Mutating a nanobody against a bacterial FeoA-like protein

The target was a bacterial ferrous iron transporter FeoA-like domain-containing protein.

Target sequence: MMPLSMANQGEPNIIKKVGGKDDVRSFLEKLGFVVGGTVTVISETNGNLIVNVKDSRVAIGKEMANKIMV

Starting nanobody, numbered sequentially along the chain: QVQLQESGGGLVQAGGSLRLSCAASGRTSSTYFMGWFRQAPGKEREFVAAVSRSGGSTYYADSVKGRFTISRDNAKNTVFLQMNSLKPEDTAVYYCAGGILFPLGGGDDFVAYWGKGTQVTVSS

Here is the predicted structure of the unmutated complex.
């Protein structure tokens, strides 16, 4: 299990855990960041990621990416 | 608990420039990303540009690259969109947006906070 920030670009990963406070976790889970869901890192700049989740491209900050375990 | 207030919209001739501002207030720690969407009449709202809190990561829609520049003043909790070489197809209501995530295309559901919008009209 590793944080999303350490995942190889272009490789789909299955989300194993979503950390964070309850309201943040609930928001992320509503959007598809759920255990068993798939996320792919597209690119990284200064620790900030572009990811693909549920066919959407999303920018995620480095602090939040470290709370998503794959 | 974040309020976003846009300003700087207006009427401008093609080839002209405008600078939009968006001031954030409230729990500004929740606006790690800030940016802009726009909606033209009869079209879906589309991503325009976004910037991270540090300013080190900027993102642009292909249709505005090279013409628009996003920047951020964290001391004032304000994001700016400098729009140069404006075209009639840039006519839209421009919405400030913010959150701990930022959608870069599609997916309005990922936006946590929206402003009320400011009209930009580019005449030929």

All structures and binding outcomes here were computed predictions, not measurements.

The first mutant was Y59T, in CDR2, where the binder's Tyr59 lay against target Ile50 and Ala59. Given Y59T, the model expected greatly diminished binding compared with the starting design, which remained the current lead. No reliable complex emerged. Threonine was probably too short to cover this hydrophobic patch.

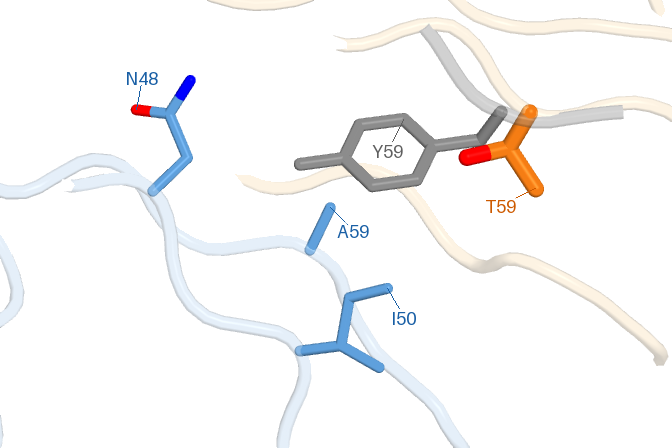
Y59T near target Asn48, Ile50 and Ala59, with the old side chain gray, the new one orange and target residues blue. The close-ups each come from a single predicted structure, whose polar contacts are dashed; the discussion ignores those that don't recur across predictions.

T31I/F33Y/I100D changed two CDR1 residues and one in CDR3. Thr31 had no steady contact, Phe33 touched target Asn48, Ala59, Ile60 and Gly61, and Ile100 touched target Val24 and Met64. As a result, much predicted affinity was lost. The model could not place the binder with confidence. Putting a charge against two hydrophobic side chains may have been costly, though no mutation was isolated.

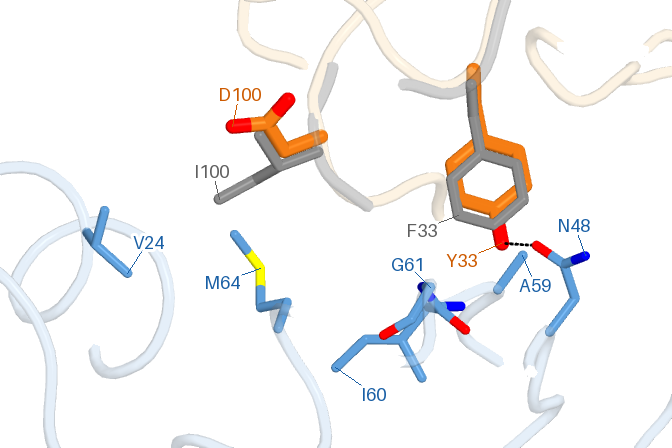
F33Y and I100D near target Val24, Asn48, Ala59 and Met64.

F33L replaced only the binder's ring over target Asn48 and Ala59 to Gly61. With this mutation, the binder was predicted to bind far worse. It had no convincing pose. Leucine is hydrophobic too, so the ring's flat shape probably mattered.

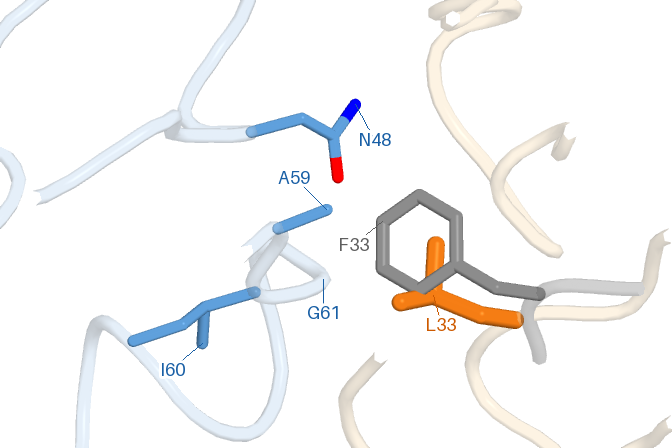
F33L beside target Asn48, Ala59, Ile60 and Gly61.

Y32F/F33Y/F110Y removed one hydroxyl and added two. The binder's Tyr32 had hydrogen-bonded to target Asn48 and touched Gly61, next to its own Phe33, while Phe110 in CDR3 touched target Leu31, Val53, Ser56 and Val58. The predicted binding call was weakened relative to the current lead. Phe32 lost the hydrogen bond, although Tyr33 made new ones to target Asn48 and the backbone of Ile60 and Gly61. Tyr110 kept only target Leu31. The new bonds apparently did not offset the losses.

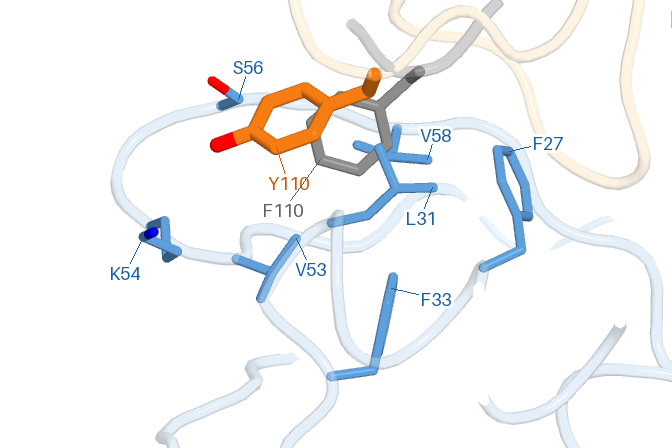
F110Y among target Leu31, Val53, Ser56 and Val58.

F33W/L104I/D109G enlarged the binder's ring over target Ala59 and altered CDR3. There, Leu104 touched target Ile50 and Ala59 and shared a backbone hydrogen bond with Arg57, while Asp109 only grazed target Leu31. According to the prediction, this mutant bound far worse than the current lead. Its placement was uncertain. Tryptophan may have been too bulky, but the other mutations could have contributed.

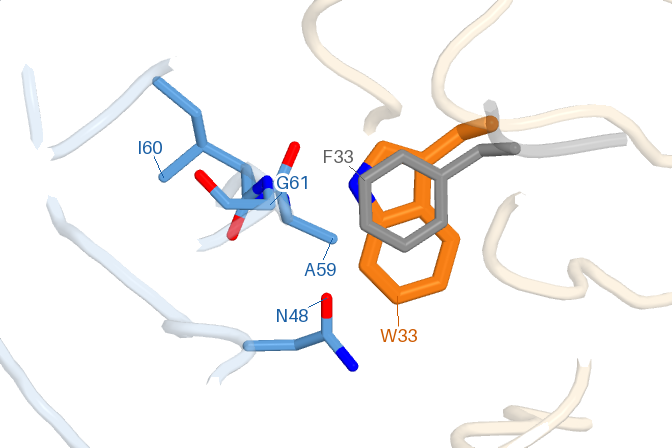
F33W beside target Asn48, Ala59, Ile60 and Gly61.

F33V put a small, branched side chain where the binder's ring had covered target Asn48 and Ala59 to Gly61. Given F33V, the model expected sharply diminished binding. It found no dependable pose, which, as with leucine, suggested that hydrophobicity alone was not enough here.

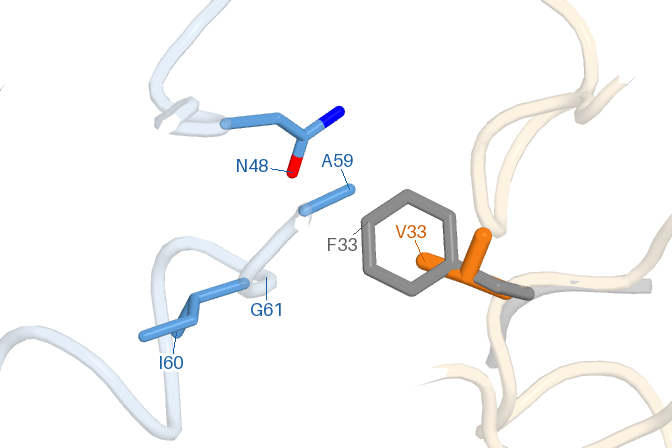
F33V, overlaid on the earlier design's pose, near target Asn48, Ala59, Ile60 and Gly61.

Y59F/L101V/F110L trimmed three binder side chains. Tyr59 had touched target Ile50 and Ala59, Leu101 target Phe27, Val58 and Ile60, and Phe110 the patch around target Val53 and Val58. As a result, predicted affinity was lost. Phe59 kept both contacts, Val101 traded target Phe27 for Leu31, and Leu110 held only target Leu31. Reduced coverage by residue 110 was one plausible cause.

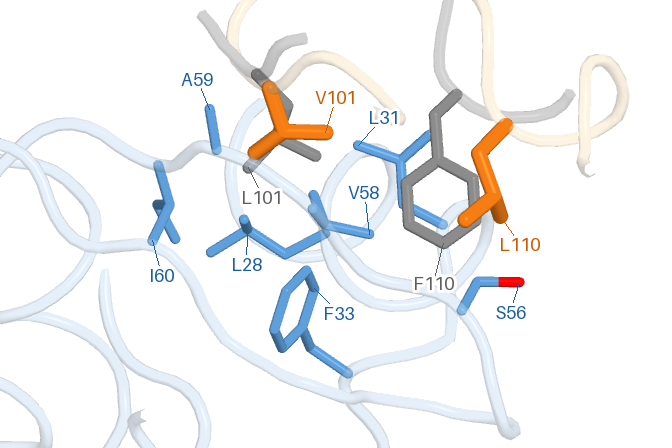
L101V and F110L near target Leu31, Ser56, Val58 and Ile60.

In S52R/F102L, the binder's Ser52 in CDR2 had just brushed target Asn48, and Phe102 in CDR3 had formed a backbone hydrogen bond with target Ala59. With these mutations, the binder was predicted to bind much worse. No trustworthy complex formed. Arginine may have crowded the interface, or leucine may have supported the loop poorly.

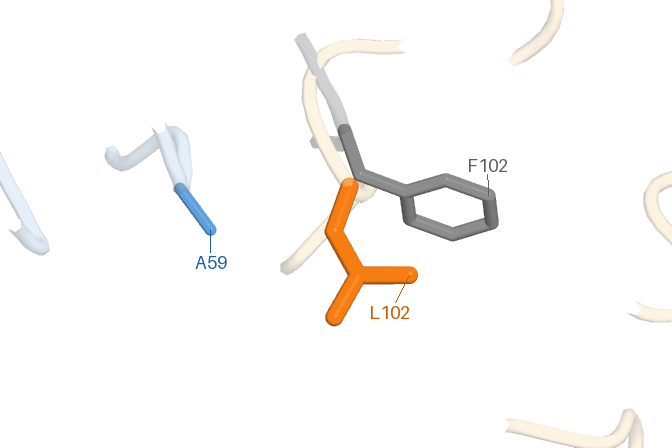
F102L beside target Ala59.

I100V removed one carbon from the binder's side chain against target Val24 and Met64. The predicted binding call was essentially unchanged, and the current lead stayed. Val100 kept target Met64 but lost Val24, and the binder's Ser57 lost its hydrogen bond to the backbone of target Thr45. Neither lost contact seemed essential.

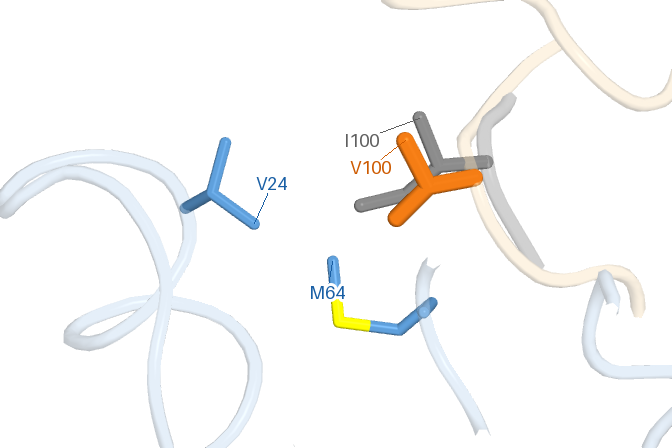
I100V near target Val24 and Met64.

F33M/G56R/L101V involved all three binder loops. Phe33 had covered target Ala59 and its neighbors, Gly56 had hydrogen-bonded through its backbone to target Asn46, and Leu101 had touched target Phe27, Val58 and Ile60. According to the prediction, this mutant bound far worse than the current lead. The model settled on no clear arrangement. Losing the ring at 33 might alone have been enough.

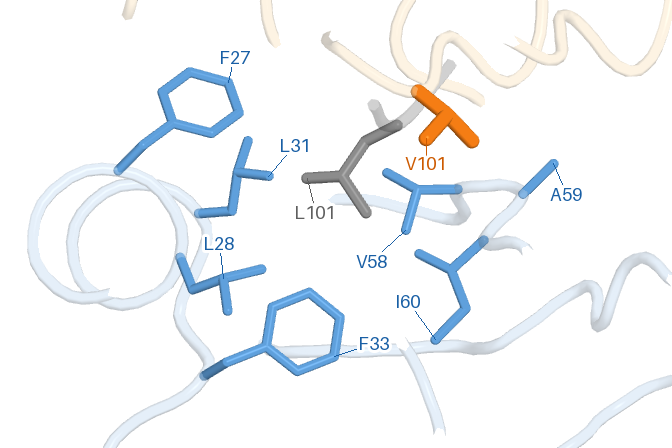
L101V among target Phe27, Leu31, Val58 and Ile60.

L104Y enlarged the binder residue that touched target Ile50 and Ala59 and paired with the backbone of Arg57. Given L104Y, the model expected severely diminished binding. It could not dock the mutant reliably. A large, polar-tipped ring probably did not fit so close to the paired backbones.

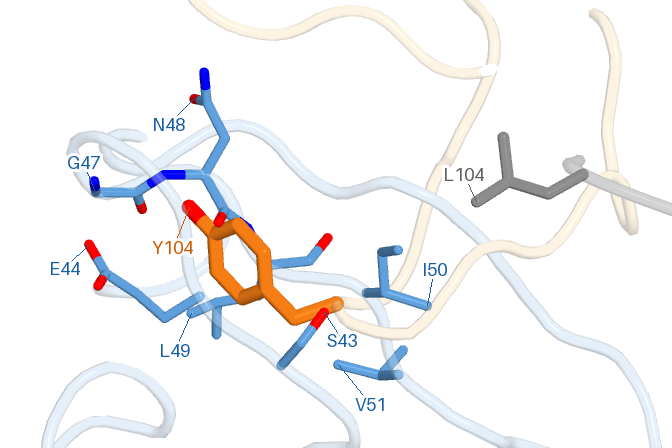
L104Y, overlaid on the earlier design's pose, near target Asn48, Leu49, Ile50 and Val51.

F102W enlarged the binder residue whose backbone bonded to target Ala59. As a result, predicted affinity was lost. That bond survived, but the binder's Phe33 lost contact with target Asn48, and its Ser57 lost the bond to target Thr45. The larger ring may have nudged neighboring loops out of position.

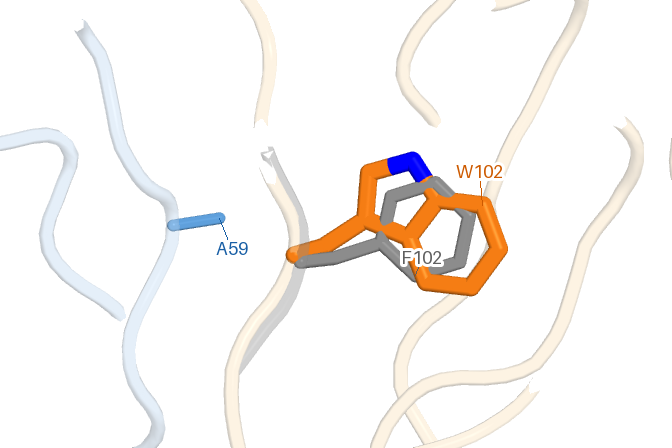
F102W beside target Ala59.

In S57T/L104I/F110M, the binder's Ser57 had hydrogen-bonded to target Thr45 and Asn48, Leu104 had touched target Ile50 and Ala59, and Phe110 target Leu31, Val53, Ser56 and Val58. With these mutations, the binder was predicted to bind better, and it became the current lead. Thr57 kept the bond to target Asn48 and rested against Thr45. Ile104 touched target Ile50 and Arg57, keeping its backbone bond, while Met110 retained target Leu31, Ser56 and Val58. The binder's Gly105 gained a backbone bond to target Arg57. Extended backbone pairing may have helped, though no single mutation could be credited.

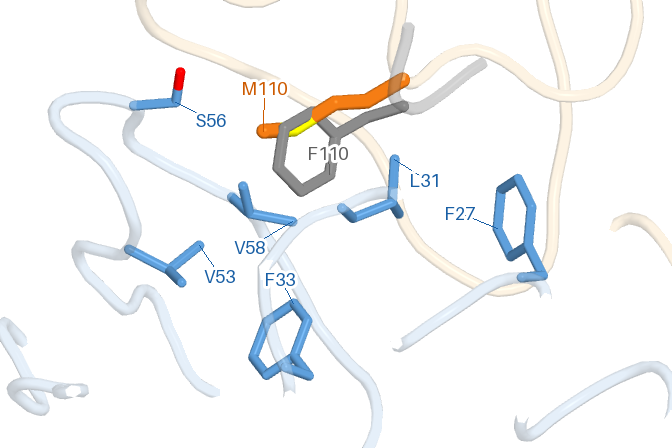
F110M among target Leu31, Val53, Ser56 and Val58.

F33N/I104Y/M110F altered the new lead's Phe33, over target Ala59, its Ile104, against target Ile50 and Arg57, and its Met110, against target Leu31, Ser56 and Val58. The predicted binding call was greatly weakened relative to the current lead. No credible pose remained. Removing the ring at 33 and placing tyrosine at 104 had each been damaging alone, so both were suspects.

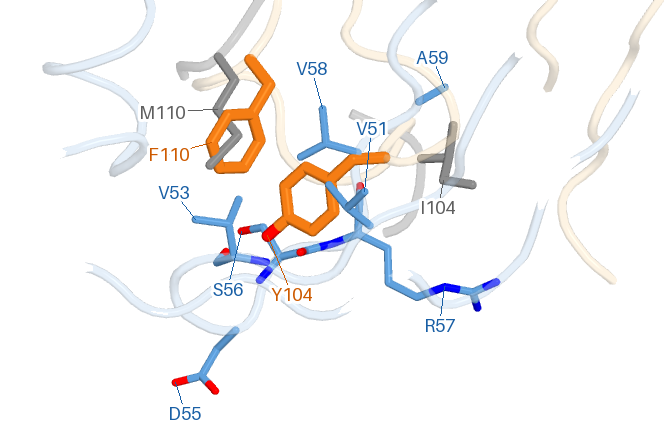
M110F and I104Y, overlaid on the earlier design's pose, near target Val53, Ser56, Arg57 and Val58.

L101I/F102D/I104L stayed within CDR3. Leu101 now touched target Phe27, Leu31, Val58 and Ile60, while Phe102 and Ile104 paired with the backbone of target Ala59 and Arg57. According to the prediction, this mutant bound far worse than the current lead. Its binding mode was unresolved. Since Leu104 had been tolerated originally, the charge at 102 seemed a likelier cause than that reversion.

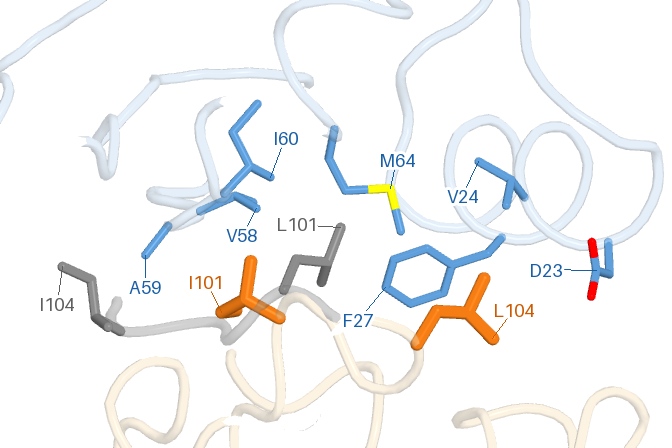
L101I and I104L near target Phe27, Val58, Ala59 and Ile60.

F33P/T57S/M110F put proline in place of the binder's ring over target Ala59 and reverted Thr57, by target Thr45 and Asn48, and Met110, by target Leu31 and Val58. Given these mutations, the model expected greatly diminished binding. It offered no firm pose. Proline, which removes the ring and constrains the backbone, was the likeliest cause.

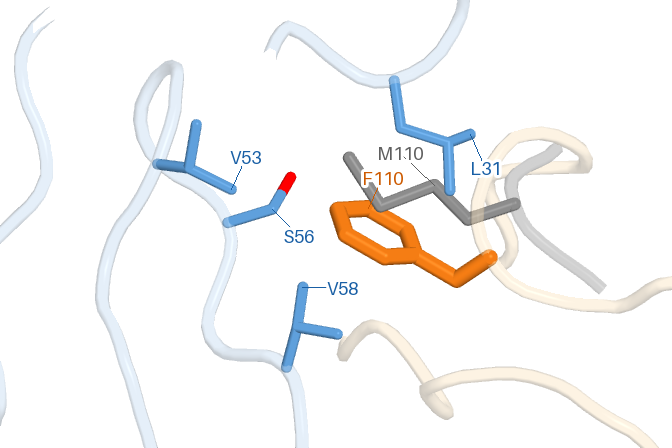
M110F, overlaid on the earlier design's pose, near target Leu31, Val53, Ser56 and Val58.

T57I/F102V replaced the binder's Thr57, which touched target Thr45 and hydrogen-bonded to Asn48, and Phe102, which paired with target Ala59. As a result, a great deal of predicted affinity was lost. Ile57 touched the same target residues but had no hydroxyl to bond with, while Val102 kept its backbone bond. The missing hydrogen bond may have contributed, but the contacts did not explain so large a drop.

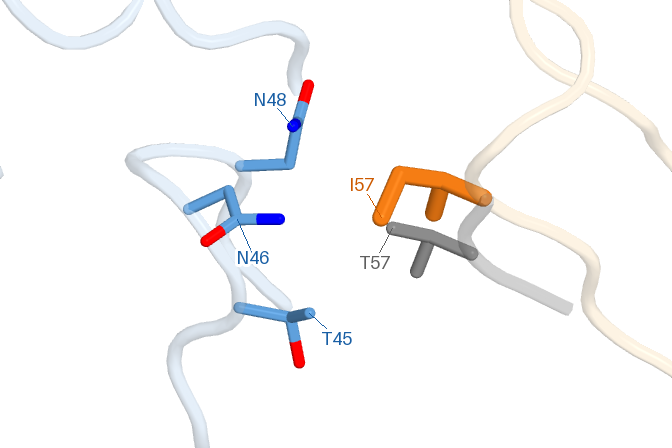
T57I near target Thr45, Asn46 and Asn48.

L101I/G107N changed the binder's Leu101, against target Phe27, Leu31, Val58 and Ile60, and Gly107, which only skimmed target Ser56. With these mutations, the binder was predicted to bind better, making it the current lead. Ile101 kept its contacts except target Phe27, which the binder's Ile100 also lost. Asn107 hydrogen-bonded to target Ser56, and the binder's Arg27 gained a salt bridge to target Asp23. These polar contacts may have driven the gain, though the two mutations were not separated.

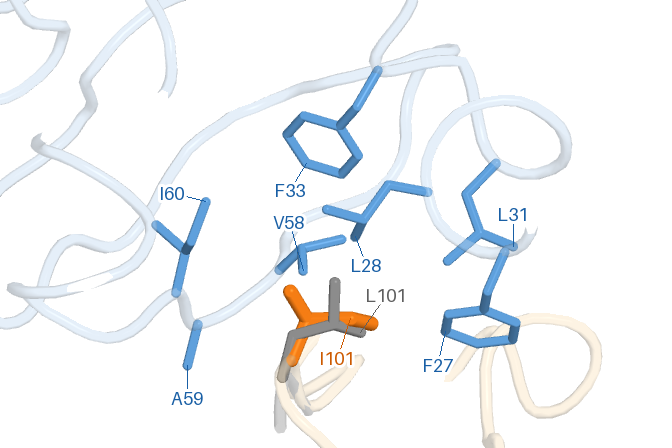
L101I among target Phe27, Leu31, Val58 and Ile60.

I101G removed the binder's side chain against target Leu31, Val58 and Ile60. The predicted binding call was improved relative to the current lead, and this mutant took over. Gly101 hardly touched the target, but the binder's Ile100 and Tyr113 gained contact with target Phe27. Some contacts went, including the bond from the binder's Asn107 to target Ser56. Glycine's small size and flexibility may have let CDR3 settle against the target helix.

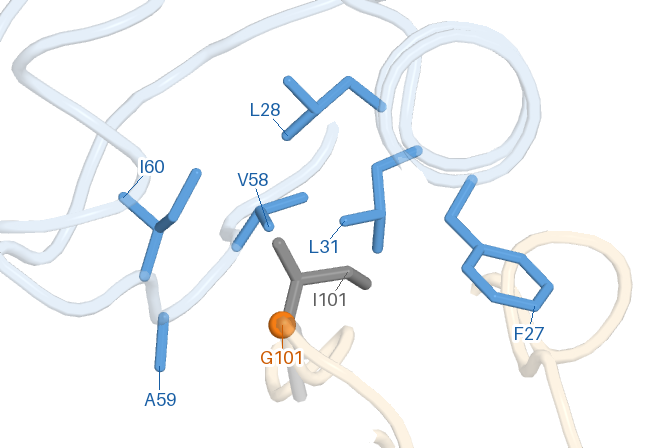
I101G near target Phe27, Leu31, Val58 and Ile60.

That mutant was the best overall. It carried S57T/L101G/L104I/G107N/F110M and was predicted to bind far better than the starting design, with a confidently modelled interface.

Final sequence: QVQLQESGGGLVQAGGSLRLSCAASGRTSSTYFMGWFRQAPGKEREFVAAVSRSGGTTYYADSVKGRFTISRDNAKNTVFLQMNSLKPEDTAVYYCAGGIGFPIGGNDDMVAYWGKGTQVTVSS

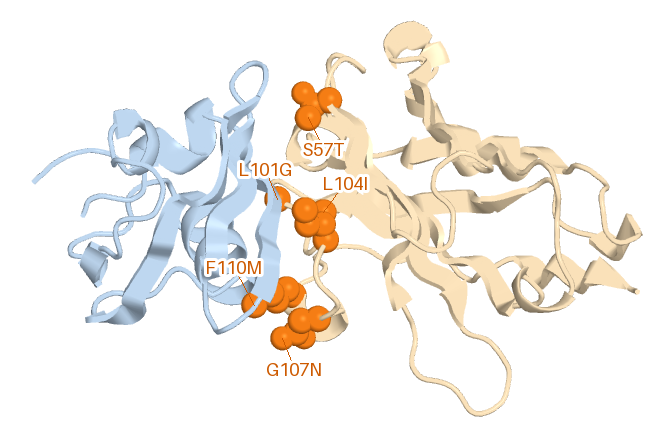
The final complex, with the target pale blue, the binder pale orange and side chains that differ from the start as orange spheres.

The predictions favored a binder whose CDR3 backbone paired with the target strand, through residue 102 at target Ala59 and residues 104 and 105 at target Arg57. Around that pairing, they favored Phe33 over target Ala59 and Ile60, an aromatic residue 59 and a branched aliphatic residue 104 against target Ile50, and phenylalanine at 102. Binder Tyr32 and Thr57 supplied hydroxyls to target Asn48, while the Gly56 backbone bonded to target Asn46.

On the target's helical side, the favored design placed hydrophobic Ile100 against Phe27, Leu28 and Met64, Ala112 and Tyr113 against Phe27, Met110 against Leu31, and Arg27 opposite Asp23. Binder position 101 did best as glycine, at least alongside the other retained mutations. The clearest things to avoid in the binder were leucine or valine at 33, threonine at 59, tyrosine at 104 and, less severely, tryptophan at 102. Aspartate at 100 or 102 also looked unfavorable, but was seen only in combinations.